Fitting a minibinder to a retroviral-type peptidase from Gloeothece

A surface that sets hydrocarbon side chains among charged ones poses a double problem: a binder must shield the nonpolar groups from water without stranding a charge. The site considered here, on Peptidase A2A (retrovirus RVP subgroup) from Gloeothece, is such a surface, built from a short helix, strands and lysine-rich loops.

Target sequence: MEIYPYQYNQLTQQYLPIIEIKIRNLKNPDFEIKDLGILDTGSDITLIPFSVLSRLNTLTAKRKPIEFYGVGNKKTIGIAYRLAVSLDTGNFFKTIVYGCAEDDTQGIMIIGRNILNRFSITFDGINKQIIIND

Starting binder, a minibinder of 75 residues: MSIKERLERFVILVMVFFAEAGDLEAAEEFFDVIEENDDLSPESIRKILKAGVELLYKAGLKDKIIEALEKFYNN

This is the structural model for those sequences.
């Protein structure tokens, strides 16, 4: 059981379920980065800014580009990548994420259900914390 | 760096340019070329590089062509 306090987002002036997420190149684990991700049960997919993915030197997945609509009705294009991810619990697992332009996520990773559904997660809004049970 | 890795760097950057430009059609067309030419033969590599350059030009991204090619040809 791991407990993570919500993090204050100065842009929205709100405490949000944002934690540090580790992502790793599948072929070369020396390429690993840690960056902020918001846990978003409303998203089927995980979105990572291209600027973050470029630092990882990771592989694209053999999947078609996708189109989705973000806030403000802006059409957004996602490019599939295969990588390893950890919710800061130590264990990495392989998954598909979608790279997107920086502005589409405001520079933060959006962690969707393809990742979240692997864990028992409690969003405790009263105490402003996330509890992860693997 | 292996020829596979150099080609992948080119492909990634071209796809990023299409996504940032909002050009799904170019991204999908490029994906199809890559899928059809996935054997790393000299001919397949040439087709992928040519398609990337042509699609960047067609998408109004000619200023990105040299940057993309540098991912394949430069260290």
């Amino acid at each position: 059981m791991e407990i993570y306090p919500y993090q204050y987002n100065q842009l929205t002036q709100q405490y949000l379920p944002i934690i540090e997420i580790k992502i790793r190149n599948l072929k070369n684990p020396d390429f690993e980065i840690k960056d902020l991700g918001i846990l978003d049960t409303g998203s089927d997919i995980t979105l990572i800014p291209f600027s973050v993915l470029s630092r990882l030197n990771t592989l694209t997945a053999k999947r078609k580009p996708i189109e989705f609509y973000g806030v403000g009705n802006k059409k957004t294009i996602g490019i599939a990548y295969r990588l390893a991810v950890s919710l800061d619990t130590g264990n990495f697992f392989k998954t598909i994420v979608y790279g997107c332009a920086e502005d589409d996520t405001q520079g933060i990773m959006i962690i969707g259900r393809n990742i979240l559904n692997r864990f028992s997660i409690t969003f405790d809004g009263i105490n402003k914390q996330i509890i992860i049970n693997d | 760096m292996s020829i596979k890795e150099r080609l992948e760097r080119f492909v990634i950057l071209v796809m990023v340019f299409f996504a940032e430009a909002g050009d799904l059609e170019a991204a999908e067309e490029f994906f199809d070329v890559i899928e059809e030419n996935d054997d790393l033969s000299p001919e397949s590599i040439r087709k992928i590089l040519k398609a990337g350059v042509e699609l960047l030009y067609k998408a109004g991204l000619k200023d990105k062509i040299i940057e993309a090619l540098e991912k394949f040809y430069n260290n």

Nothing here is measured; every structure and outcome is a computed prediction. Each candidate is made from, and compared with, the best design so far, called the working design.

With glutamine in place of Glu28, in the binder's second helix, the target is predicted to be bound better. The glutamate only grazes target Lys64 and Pro65. Glutamine rests against both and forms a hydrogen bond with the Pro65 backbone, plausibly because its amide can donate where a carboxylate cannot. Binder Asp32 also gains a salt bridge to Lys64. Gln28 enters the working design.

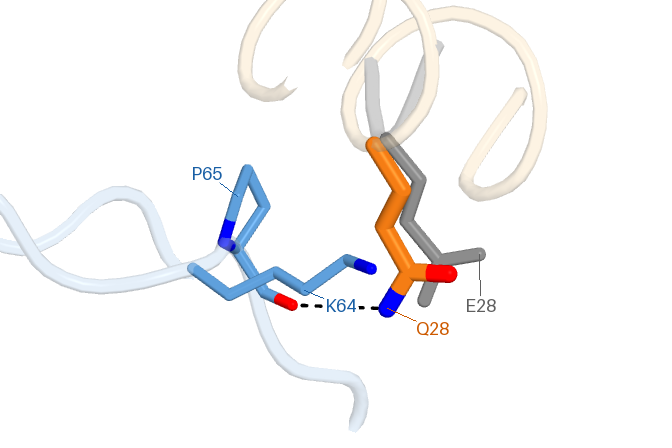
Glutamine in place of Glu28, with the old side chain gray, the new one orange, and target Lys64 and Pro65 blue. These views use one predicted model apiece and draw its polar contacts as dashes; only those that persist from model to model count as bonds in the text.

Proline in place of Ala19, in the first helix, greatly destabilizes the modelled complex. The alanine nestles against target Phe50, Ile77 and Ile79, whereas the proline candidate cannot be placed reliably on the target. Lacking an amide hydrogen, proline probably disturbs the helix. Ala19 stays.

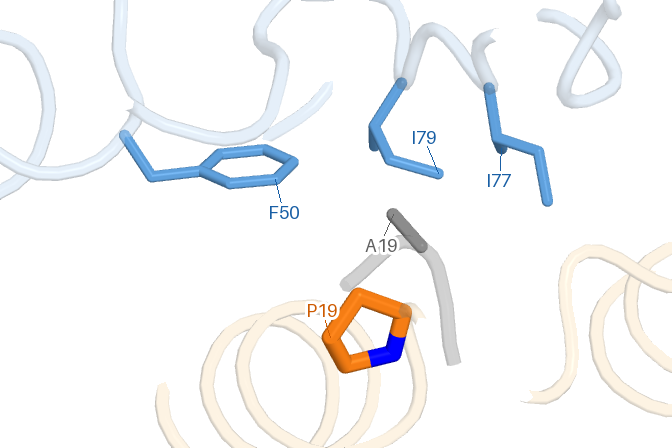
Proline in place of Ala19, laid onto the earlier design's pose, with target Phe50, Ile77 and Ile79.

Should phenylalanine stand in place of Ile12, in the first helix, the target is expected to be held far more tightly. Isoleucine touches target Leu59, while the ring lies against Leu53, Ser54 and Tyr81, where it likely buries more nonpolar surface. Binder Glu8 also trades Leu59 for a salt bridge to target Lys27 and a hydrogen bond to Thr58, although binder Met15 and Ala19 lose Ile79. Phe12 is carried forward.

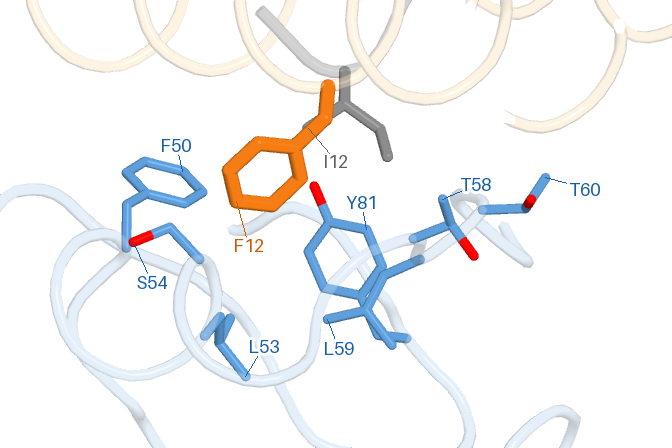
Phenylalanine in place of Ile12, with target Leu53, Ser54, Leu59 and Tyr81.

With tyrosine in place of Val16, one turn along, the binder is predicted to bind more weakly. Both residues lean on target Phe50, and binder Met15 regains Ile79, so the contacts do not explain the loss. Val16 remains.

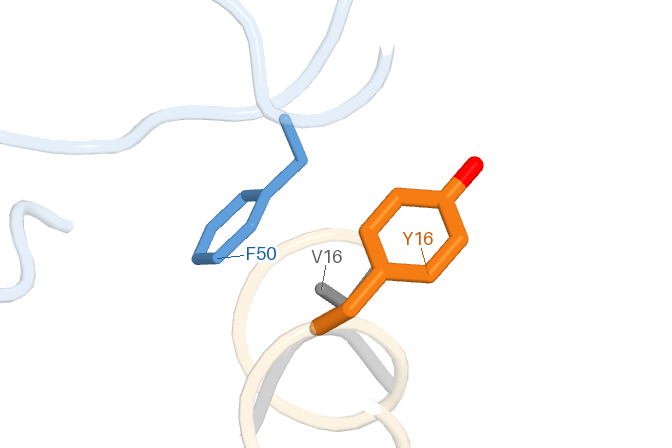
Tyrosine in place of Val16, beside target Phe50.

Given leucine in place of Glu8, in the first helix, computed affinity falls sharply. The glutamate pairs with target Lys27 and hydrogen-bonds to Thr58 and Thr60. Leucine can do neither and settles against Leu59. A new salt bridge from binder Asp38 to target Lys62 apparently cannot replace that polar network. Glu8 is kept.

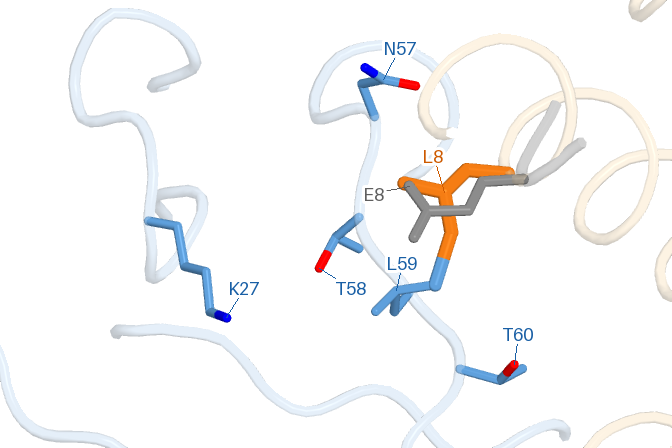
Leucine in place of Glu8, with target Lys27, Thr58, Leu59 and Thr60.

With histidine in place of Phe12, the target is predicted to be bound far less well. The imidazole hydrogen-bonds to target Ser54 and Tyr81 but gives up Leu53, and binder Glu8 loses its bonds to Lys27 and Thr58. This patch seems to value a nonpolar ring above added hydrogen bonds, and Phe12 stays.

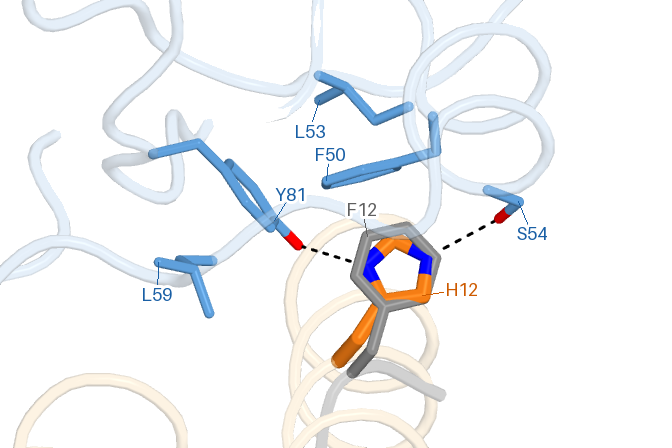
Histidine in place of Phe12, with target Leu53, Ser54 and Tyr81.

Tyrosine in place of Phe31, in the second helix, leaves the modelled complex about as stable as before. Either ring lies along the target loop from Ala61 to Pro65, and the hydroxyl finds no new partner. The working design retains phenylalanine.

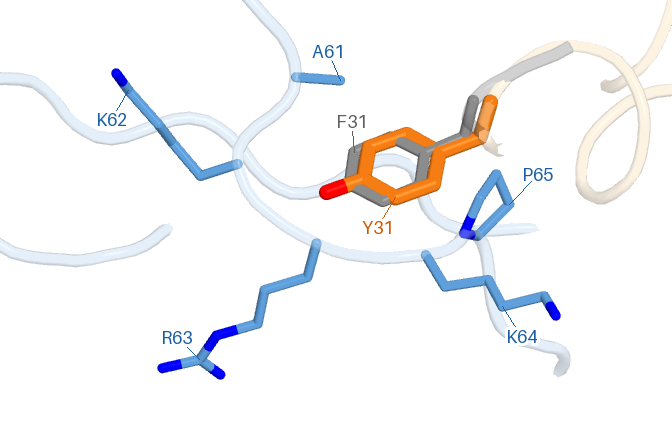
Tyrosine in place of Phe31, along target Ala61 to Pro65.

Should leucine stand in place of Ala19, the target is expected to be held far more weakly. Leucine adds target Ile79 to the alanine's Phe50 and Ile77, while binder Met15 shifts from Pro65 to Ile79. The longer side chain may crowd this spot despite its suitable chemistry. It is not adopted.

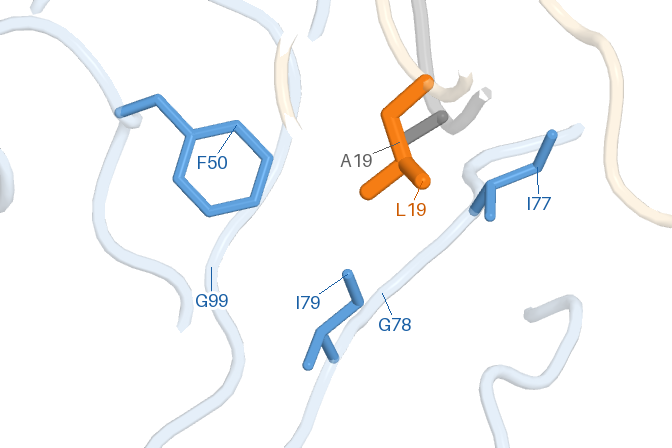
Leucine in place of Ala19, with target Phe50, Ile77 and Ile79.

With serine in place of Met15, in the first helix, predicted binding is about as strong as before. Methionine rests on target Pro65, whereas serine merely brushes Ile79, which suggests that the methionine contributes little. The working design is unchanged.

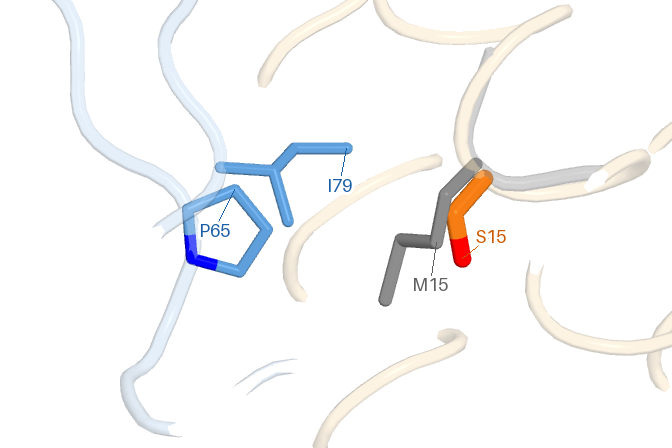
Serine in place of Met15, with target Pro65 and Ile79.

Given valine in place of Ile3 and lysine in place of Val16, both in the first helix, affinity is predicted to stay roughly level. Position 3 makes no lasting contact with the target in either form. Lysine keeps the valine's contact with target Phe50, presumably through its methylene groups. Neither substitution is taken up.

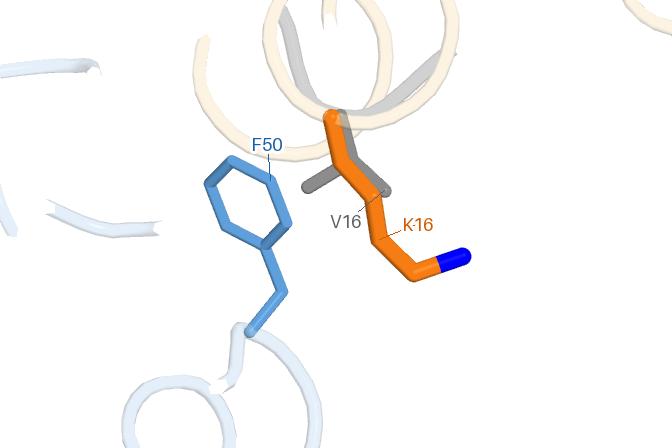
Lysine in place of Val16, beside target Phe50.

With isoleucine in place of Phe12 and tryptophan in place of Phe31, the target is predicted to be bound much worse. Isoleucine leaves target Leu53, Ser54 and Tyr81 for Leu59 and Thr60, and binder Glu8 again loses Lys27 and Thr58. Tryptophan follows the same loop as before, apart from Ala61. The earlier comparison at position 12 makes isoleucine the likely cause, but tryptophan's share is unknown. Both phenylalanines stay.

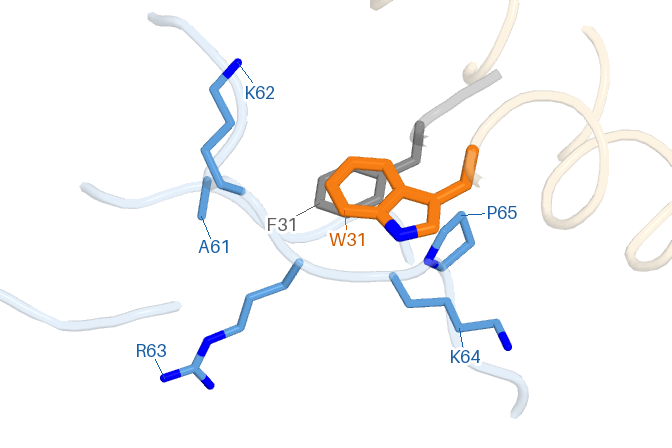
Tryptophan in place of Phe31, along target Ala61 to Pro65.

Glutamate in place of Asp32, in the second helix, has little effect on the modelled complex. Both carboxylates form a salt bridge with target Lys64, whose flexibility probably accommodates either length. Asp32 is retained.

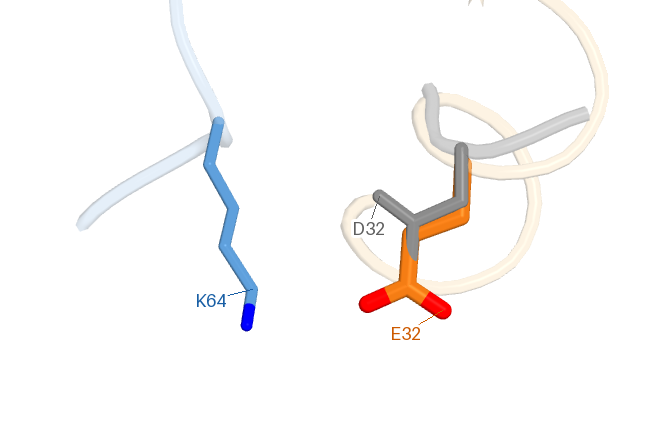
Glutamate in place of Asp32, beside target Lys64.

Should lysine stand in place of Glu8 and asparagine in place of Glu20, both in the first helix, the target is expected to be held more weakly. Lysine forfeits the bonds to target Lys27, Thr58 and Thr60 and lies against Leu59. Position 20 stays marginal, skimming target Ala101 and now Phe50. Reversing the charge near Lys27 is a plausible cause, though the two substitutions are not separated. Neither is kept.

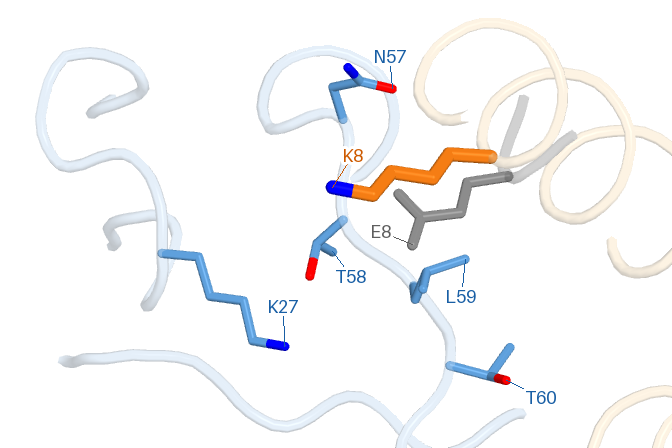
Lysine in place of Glu8, with target Lys27, Thr58, Leu59 and Thr60.

With valine in place of Ala19, the binder is predicted to bind about as strongly as before. Valine keeps target Phe50 and Ile77 and adds Ile79 and Cys100, to no clear benefit. The space seems to admit a short branched side chain, though not leucine's reach. Alanine remains.

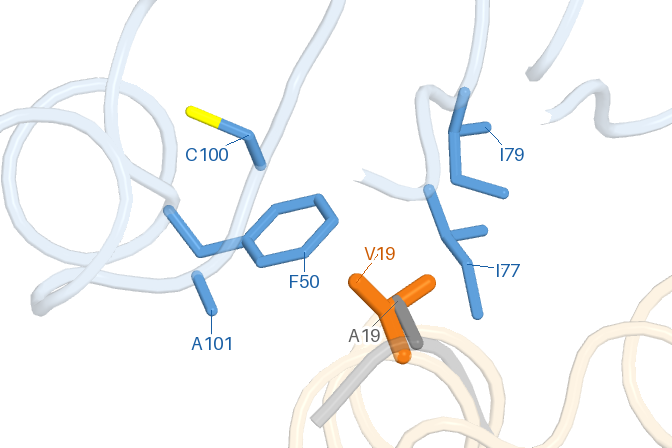
Valine in place of Ala19, with target Phe50, Ile77, Ile79 and Cys100.

Given histidine in place of Leu24, in the second helix, computed affinity drops steeply. Leucine fits against target Pro65, Ile66, Glu67 and Ile77, but the histidine candidate yields no trustworthy arrangement of the complex. A flat, polar ring probably suits this largely aliphatic surface poorly. Leu24 stays.

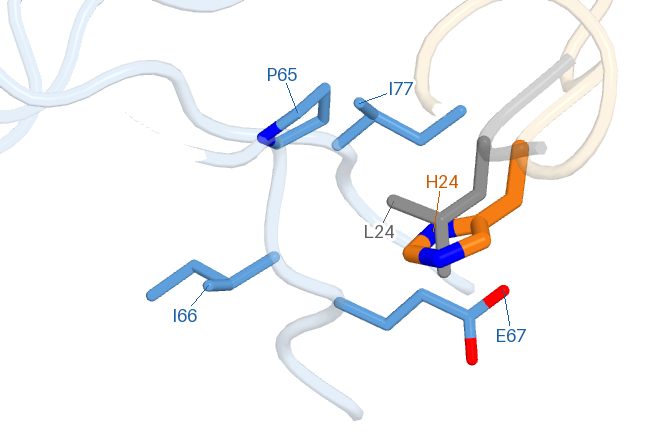
Histidine in place of Leu24, with target Pro65, Ile66, Glu67 and Ile77.

With tyrosine in place of Met15 and lysine in place of Val16, the target is predicted to be bound better. Tyrosine exchanges the methionine's contact with target Pro65 for Ala61 and Ile79, while binder Phe31 releases Ala61. Lysine still meets Phe50. Since Lys16 made little difference alongside Val3, the broad tyrosine ring is the likelier contributor, but it is never examined alone. Both substitutions are adopted.

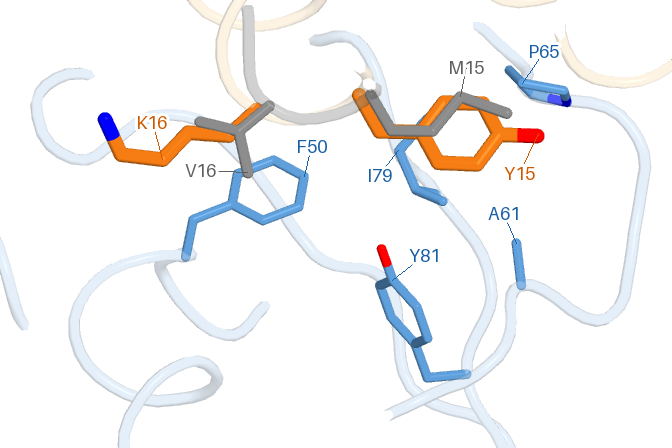
Tyrosine in place of Met15 and lysine in place of Val16, with target Phe50, Ala61, Pro65 and Ile79.

The best design overall thus carries Phe12, Tyr15, Lys16 and Gln28. It is predicted to bind far better than the starting binder, and its interface is modelled with confidence.

Final sequence: MSIKERLERFVFLVYKFFAEAGDLEAAQEFFDVIEENDDLSPESIRKILKAGVELLYKAGLKDKIIEALEKFYNN

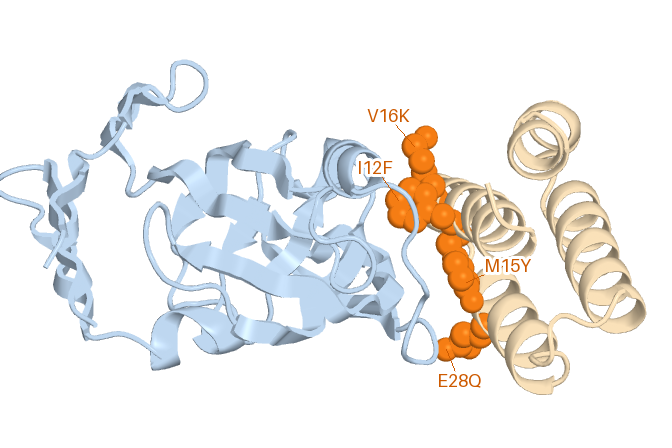
The whole final complex, with the target pale blue, the binder pale orange and the side chains that differ from the start as orange spheres.

On the binder's first helix, the predictions favor a carboxylate at position 8 for target Lys27, Thr58 and Thr60, and a nonpolar aromatic ring at 12 for Phe50, Leu53, Ser54 and Tyr81. They favor tyrosine at 15 with lysine at 16, and a small residue, alanine or valine, at 19. On the second helix they favor leucine at 24 for the surface around target Ile66 and Ile77, and glutamine at 28 for the Pro65 backbone. Phenylalanine or tyrosine serves at 31, and either acid at 32 pairs with target Lys64. They disfavor loss of the acid at 8, isoleucine or histidine at 12, tyrosine at 16, proline or leucine at 19, and histidine at 24.